The binding site on AP-1 complex subunit gamma-1 (isoform X1, from Zeugodacus cucurbitae) posed a mixed chemical problem. It consisted largely of beta strands, with backbone groups available for hydrogen bonding, and its nonpolar side chains lay among several arginines. A binder had to pair with that backbone and cover the nonpolar surface while accommodating the positive charges.

Target sequence: MDRNPQGPILTVLNKNDLLVQLVPVRRNDHLQIFMTTTNNSPTTLEEYICQAAVPRAFSLQMLSPSAMVLPPGGVITQELRVVSTSNAILRMRLRILYTVDGQLVVEQTEVTGFPDAALE

Starting minibinder, 65 residues: SVNDADVEIFPIPGTDQAVYRDKTDPDPDMYWWPVPPPGMSDGQKYEYALSLWRMVKREQERLAQ

Structure prediction before any mutation:
Amino acid sequence: MDRNPQGPILTVLNKNDLLVQLVPVRRNDHLQIFMTTTNNSPTTLEEYICQAAVPRAFSLQMLSPSAMVLPPGGVITQELRVVSTSNAILRMRLRILYTVDGQLVVEQTEVTGFPDAALE
Amino acid sequence: SVNDADVEIFPIPGTDQAVYRDKTDPDPDMYWWPVPPPGMSDGQKYEYALSLWRMVKREQERLAQ
Repeated sequence: MDRNPQGPILTVLNKNDLLVQLVPVRRNDHLQIFMTTTNNSPTTLEEYICQAAVPRAFSLQMLSPSAMVLPPGGVITQELRVVSTSNAILRMRLRILYTVDGQLVVEQTEVTGFPDAALE
Repeated sequence: SVNDADVEIFPIPGTDQAVYRDKTDPDPDMYWWPVPPPGMSDGQKYEYALSLWRMVKREQERLAQ
């Protein structure tokens, strides 16, 4: 019996003063993932979008981000839910898009280290 | 330039999501889950995913020169 088990905090991007972290939490029938994106830069990021990719054996529900503008020192939160149709180990790509001074930035990263998404 | 034949887009009925696969990606098993604004029809979800994929591909091509 797990009393709200937590996986480790996964730091998936820490670059150019932008920090992206995931906190996976096992639930009975899915893996719940709490994502935070922290802007440690002196500039405001606008038009923020996160995309995630998972293999075909998984399905993903992405809830809306808390905001789409990220001022200096600001944090955006976003929840993801993953359901597995197999015993495969979850792997994920994240793509973060935003605008700084009218210029598009696209950052992509590979994420591993998730707890087992196949809950029994 | 960006060629629409390089992407497959699958709006998911009853949800706000459209899944897409980039045929030019070396990992053919990865499916992308963009989050369109709520309340979109299946056609609007399709167009949202297509526009997002085009934007990313254009930037990737620009950086690759």

All structures and binding outcomes here were predicted by computation, and none was measured.

In the starting model, the binder's third strand paired with the target, Tyr31 and Trp33 making backbone hydrogen bonds to target Val54 and Ala52, respectively. Aspartates in the preceding binder loop met target Arg56, Arg91 and Arg93, and the binder's helix reached target Leu104 and Val106. This design served as the first lead.

## Design 1: W32Y

Binder Trp32, on the third strand, lay against target Gln51, Ala52, Ala53, Arg93, Arg95 and Gln108. Tyrosine in its place was predicted to be harmless, and the lead was unchanged. The smaller ring covered only Ala53 and the arginines, but new hydrogen bonds to Arg93 and Arg95 may have offset the lost surface.

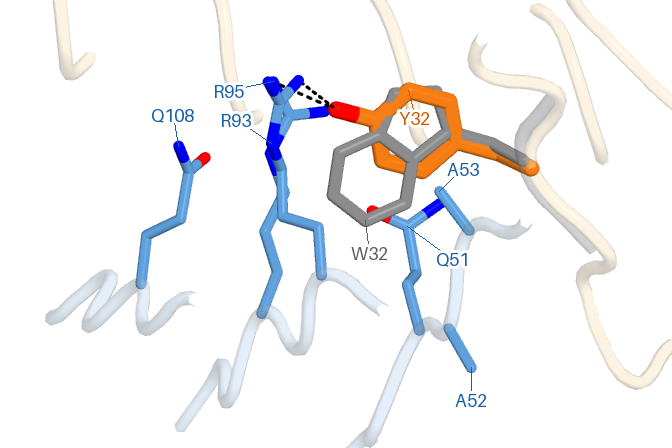
W32Y, with the old side chain gray, the new one orange, and target Gln51, Ala52, Ala53, Arg93, Arg95 and Gln108 blue. These views use one predicted model apiece and draw its polar contacts as dashes; the text counts only contacts that most of the models share.

## Design 2: E59V

Valine replaced Glu59, which rested on target Leu104 and Val106 from the binder's helix. The design came out level in the prediction and was not adopted. Valine touched the same residues, suggesting that this nonpolar contact did not need glutamate's charge.

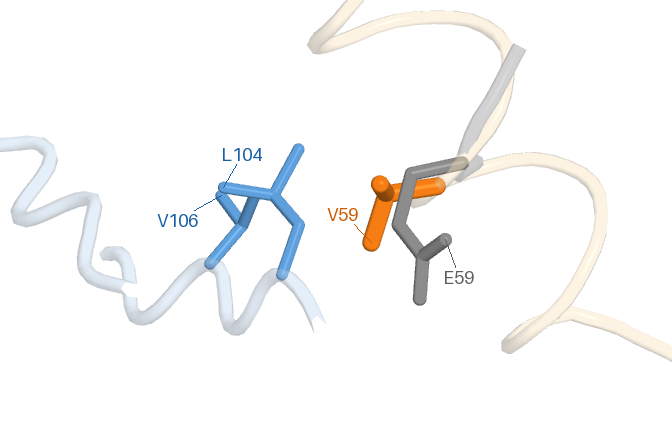
E59V beside target Leu104 and Val106.

## Design 3: Q17M and Y20F

Binder loop residue Gln17 grazed target Leu60, Gln61 and Met62, while Tyr20, on the binder's second strand, hydrogen-bonded to target Gln51 and Arg95. Together the mutations were predicted to be harmful. Met17 found no stable partner, and Phe20, lacking the hydroxyl, lost the hydrogen bonds. That loss was a plausible cause, although neither mutation was tested alone.

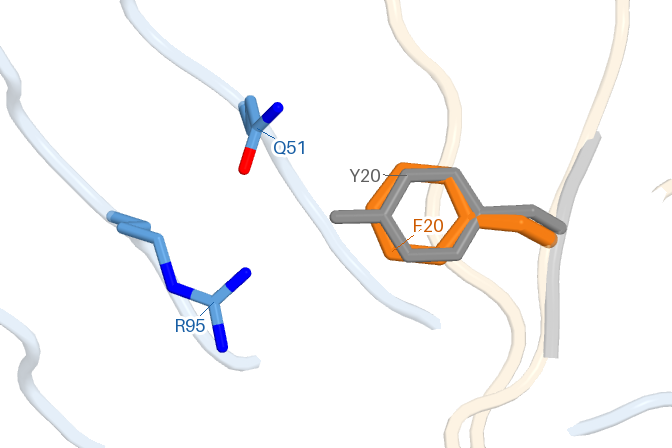
Y20F with target Gln51 and Arg95.

## Design 4: Y20H and W33D

Histidine replaced binder Tyr20, the partner of target Gln51 and Arg95, and aspartate replaced binder Trp33, which covered target Val54, Ser59 and Leu60. This pair came out behind in the prediction. His20 hardly reached its neighbors, and Asp33 kept only the backbone bond to target Ala52. Lost hydrogen bonds, a charge beside nonpolar surface, or both could have been responsible.

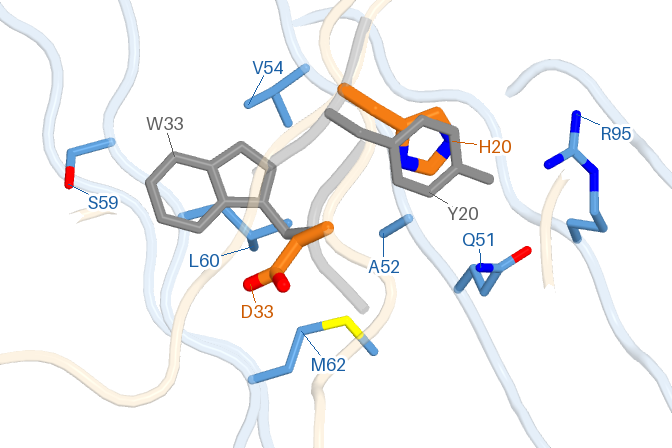
W33D and Y20H among target Gln51, Ala52, Val54, Ser59, Leu60, Met62 and Arg95.

## Design 5: M30L

Met30, on the binder's third strand, contacted target Ala53, Val54, Pro55, Met92 and Arg93. Leucine made little difference to the prediction, so methionine stayed. All of those contacts except Met92 survived, and a nonpolar side chain of similar size seemed sufficient.

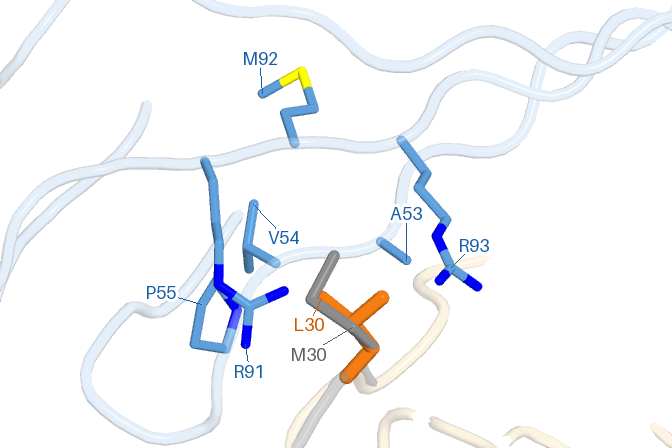
M30L against target Ala53, Val54, Pro55, Arg91, Met92 and Arg93.

## Design 6: V56E

Val56 of the binder's helix leaned on target Arg95. Changing it to glutamate was predicted to be harmful. Glu56 kept the contact and added a salt bridge to Arg95, so the contacts alone did not explain the result. Possibly, stripping water from the carboxylate cost more than the ion pair returned.

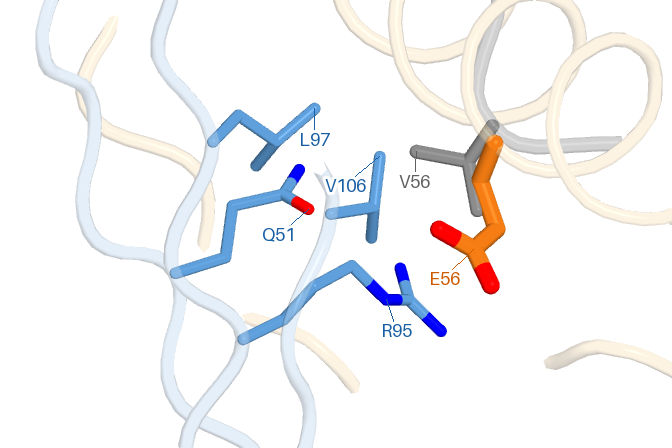
V56E near target Gln51, Arg95, Leu97 and Val106.

## Design 7: P28K and W33Y

Binder loop residue Pro28 only brushed target Arg56, whereas binder Trp33 lay over target Val54, Ser59 and Leu60. The double mutant came out ahead in the prediction and became the current lead.

Lys28 had no lasting target contact. Tyr33 kept the backbone bond to target Ala52 and touched Val54, Leu60 and Met62. Elsewhere, binder Asp29 gained a hydrogen bond to the backbone of target Arg56, binder Leu52 reached target Ile49, and binder Met30 lost target Met92. A better-seated ring or a loop freed from proline's constraint might have helped.

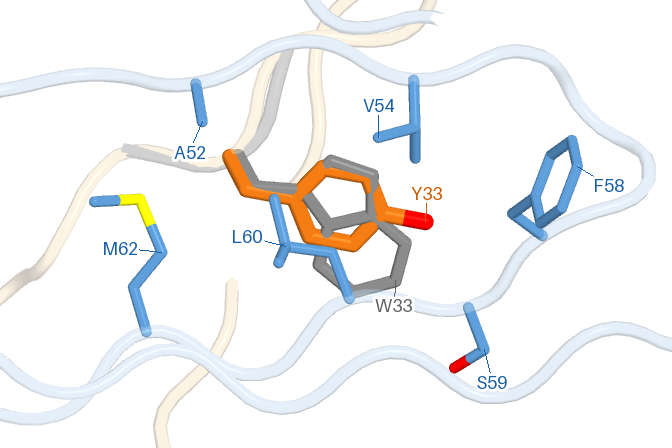
W33Y with target Ala52, Val54, Phe58, Ser59, Leu60 and Met62.

## Design 8: W32Q

Glutamine replaced binder Trp32, whose ring spanned target Gln51 to Ala53 as well as Arg93, Arg95 and Gln108. The prediction put this design far behind the current lead. The binder took a different pose, with Gln32 bonding to the backbone of target Ala52 and touching Leu60, and binder Arg21 approaching the like-charged target Arg56. Since tyrosine had been tolerated, an aromatic ring here probably helped hold the strand in position.

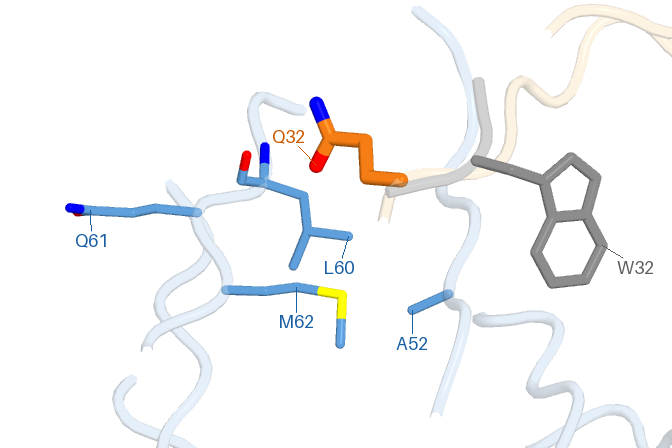
W32Q, with the old binder laid onto the new pose, beside target Ala52, Leu60, Gln61 and Met62.

## Design 9: L52I

Leu52, on the binder's helix, sat against target Ile49 and Gln51. Its isomer isoleucine was predicted to be harmless but was not retained. Ile52 only skimmed those residues, while binder Val56 picked up target Leu97, perhaps in compensation.

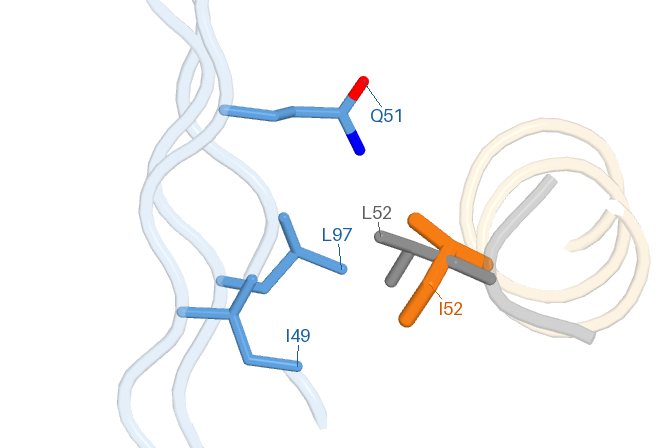
L52I facing target Ile49, Gln51 and Leu97.

## Design 10: D29S and L52F

Binder loop residue Asp29 touched target Pro55 and held Arg56 through hydrogen bonds and a salt bridge; binder Leu52 met target Ile49 and Gln51. The combination was predicted to be very harmful. Ser29 kept the backbone pairing with Arg56 and bonded to target Arg91, but lost the other interactions. Phe52 added target Leu97 to its contacts. The missing charge or the bulkier ring could have been at fault, and this design did not separate them.

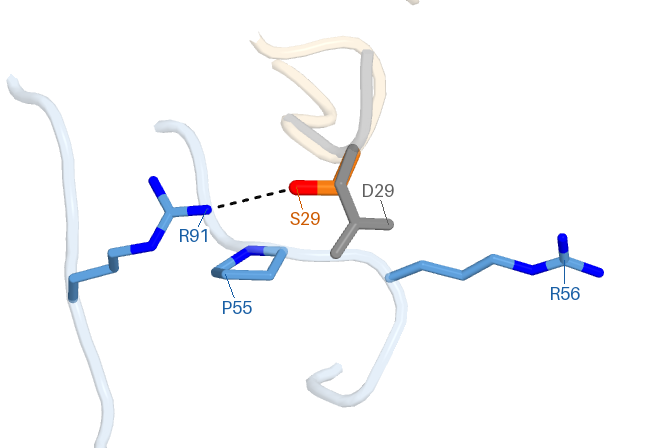
D29S with target Pro55, Arg56 and Arg91.

## Design 11: P34L

Pro34, on the binder's third strand, made only glancing contact with target Gln51. Leucine was predicted to be helpful, and it joined P28K and W33Y in the current lead. Leu34 itself merely grazed target Gln51 and Met62. Binder Gln17 settled against target Gln61 and lost a hydrogen bond to the Leu60 backbone, while binder Asp29 lost its added bond to target Arg56. These shifts did not clearly explain the gain; removing proline, which fits beta strands poorly, may have eased the strand's geometry.

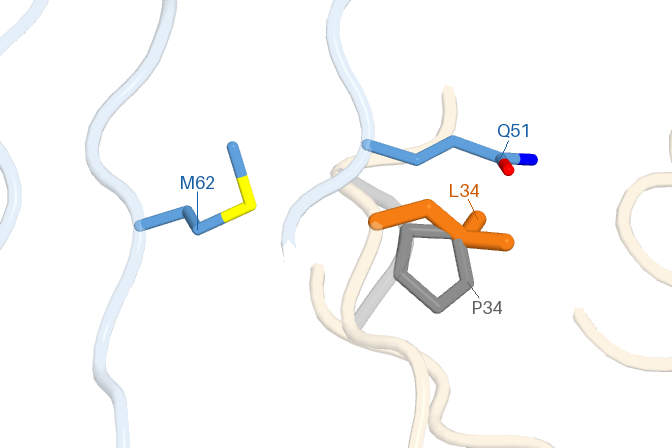
P34L near target Gln51 and Met62.

## Design 12: L52V

Binder Leu52, still against target Ile49 and Gln51, was shortened to valine. The prediction was essentially unchanged, as was the lead. Val52 made only faint contacts, binder Met55 lost target Leu104, and binder Val56 gained target Leu97. A snug fit at position 52 appeared dispensable.

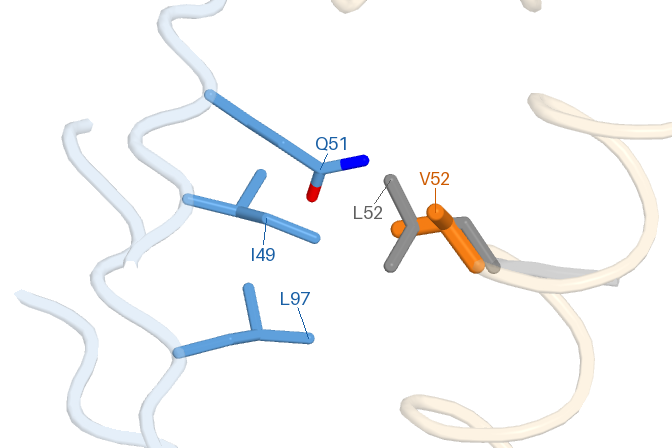
L52V beside target Ile49, Gln51 and Leu97.

## Design 13: D29E

In the current lead, binder Asp29 touched target Pro55 and paired with the backbone of Arg56. Glutamate came out even in the prediction and was not kept. It preserved both the contacts and the charge, which probably made the extra length unimportant.

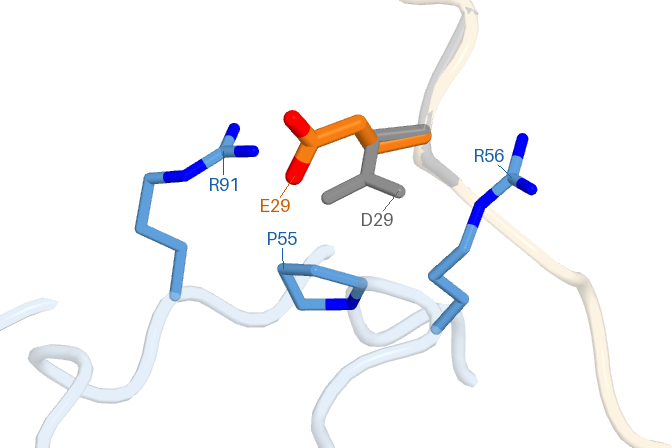
D29E alongside target Pro55, Arg56 and Arg91.

## Design 14: Y33V

Binder Tyr33 covered target Val54, Leu60 and Met62. Valine was predicted to be harmless, leaving the lead in place. It kept the backbone bond to target Ala52 and the contacts with Leu60 and Met62, while binder Tyr31 took up target Val54 and Pro55. A ring was apparently optional at position 33.

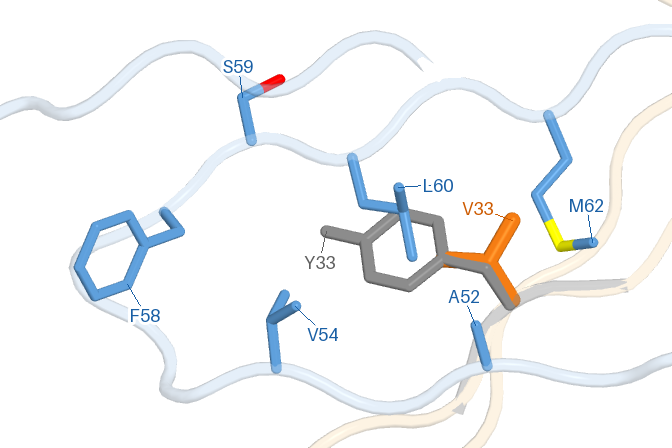
Y33V against target Ala52, Val54, Phe58, Ser59, Leu60 and Met62.

## Design 15: L52I and M55R

On the binder's helix, Leu52 contacted target Ile49 and Gln51, and binder Met55 contacted target Leu104. The pair came out neither ahead nor behind in the prediction and was set aside. Ile52 retained Ile49, and Arg55 retained Leu104 while forming a salt bridge with target Glu47. Competition from water may have limited that bridge's value.

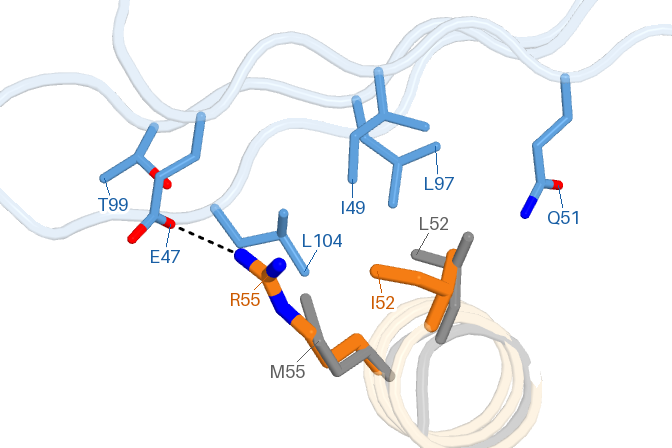
L52I and M55R with target Glu47, Ile49, Gln51, Leu97, Thr99 and Leu104.

## Design 16: D29S and Y33E

Serine replaced binder Asp29 beside target Pro55 and Arg56, and glutamate replaced binder Tyr33 over target Val54, Leu60 and Met62. The design fell behind in the prediction. Ser29 kept its contacts and bonded to target Arg91, Glu33 lost Val54, and binder Gln17 lost its hold on target Gln61 and Met62. A carboxylate probably suited this nonpolar patch poorly, though removing the loop's charge could also have contributed.

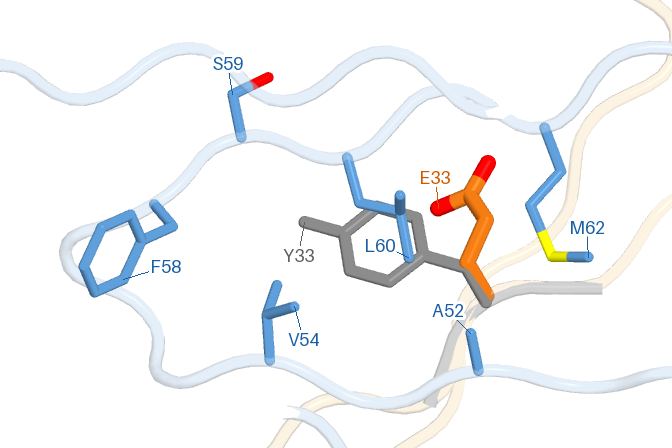
Y33E among target Ala52, Val54, Phe58, Ser59, Leu60 and Met62.

## Design 17: Y20A and E59A

Binder Tyr20 hydrogen-bonded to target Gln51 and Arg95, and binder Glu59 touched target Val106. Cutting both to alanine was predicted to be harmful. Ala59 still reached Val106, whereas Ala20 had no persistent contact, making the missing tyrosine the likelier, though unproven, cause.

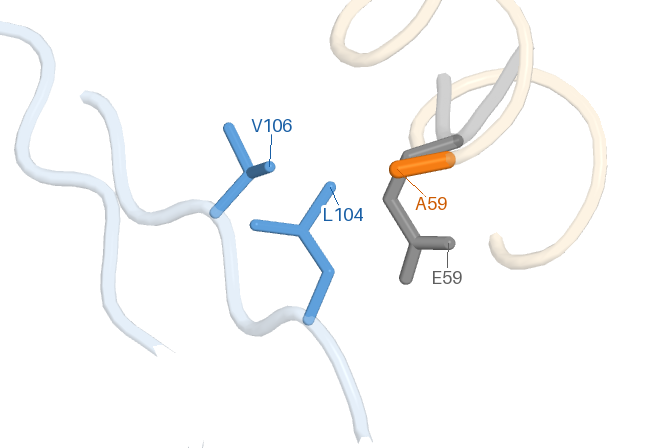
E59A next to target Leu104 and Val106.

## Design 18: Y20T and Y48M

Threonine replaced binder Tyr20 opposite target Gln51 and Arg95, and methionine replaced binder Tyr48, a helix residue that brushed target Ile49. In the prediction, this design came out behind. Met48 stayed just as peripheral, and Thr20 did not hold the target, presumably because its hydroxyl sat on too short a side chain.

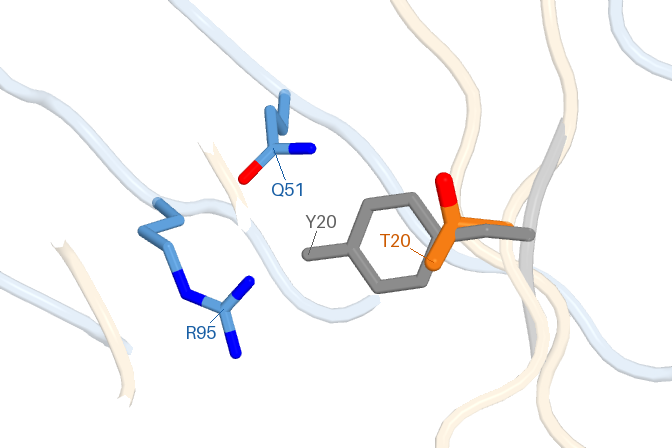
Y20T opposite target Gln51 and Arg95.

## Design 19: Y33W

Binder Tyr33, lying on target Val54, Leu60 and Met62, was returned to tryptophan. The reversal was predicted to be harmless, and tyrosine remained in the lead. Trp33 kept the backbone bond to target Ala52 and touched Ser59, Leu60 and Met62. This cast doubt on tyrosine as the source of the gain in design 7, although Leu34 had since changed its surroundings.

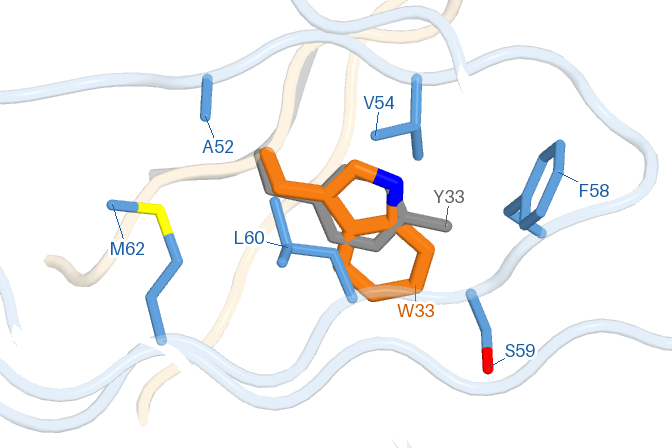
Y33W beside target Ala52, Val54, Phe58, Ser59, Leu60 and Met62.

## The final design and the target's preferences

The best overall was design 11, carrying P28K, W33Y and P34L. It came out far ahead of the start in the prediction, with a confidently modelled interface.

Final sequence: SVNDADVEIFPIPGTDQAVYRDKTDPDKDMYWYLVPPPGMSDGQKYEYALSLWRMVKREQERLAQ

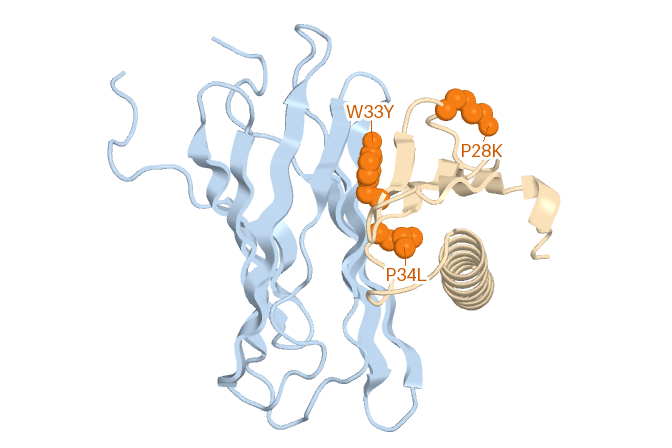
The whole final complex, with the target pale blue, the binder pale orange and side chains that differ from the start as orange spheres.

The predictions favored a binder whose backbone at positions 29, 31 and 33 paired with target Arg56, Val54 and Ala52. Along that stretch they favored an aromatic ring at 32, against target Arg93 and Arg95, and accepted methionine or leucine at 30 and tryptophan, tyrosine or valine at 33. Binder Tyr20 seemed to supply a hydroxyl with the reach for target Gln51 and Arg95, while binder Asp25 and Asp27, never varied, formed salt bridges in the region of target Arg91 and Arg93. Both gains involved removing a proline in or near the pairing strand, though only P34L was isolated.

The binder's helix was more permissive, accepting leucine, isoleucine or valine at 52 and valine at 59, but its new salt bridges brought no predicted benefit. The clearest substitutions to avoid were glutamine at 32 and glutamate at 56. The predictions also disfavored every design that replaced Tyr20, put an acid at 33, or carried Ser29 or Phe52, although each of those changes was seen only alongside another mutation.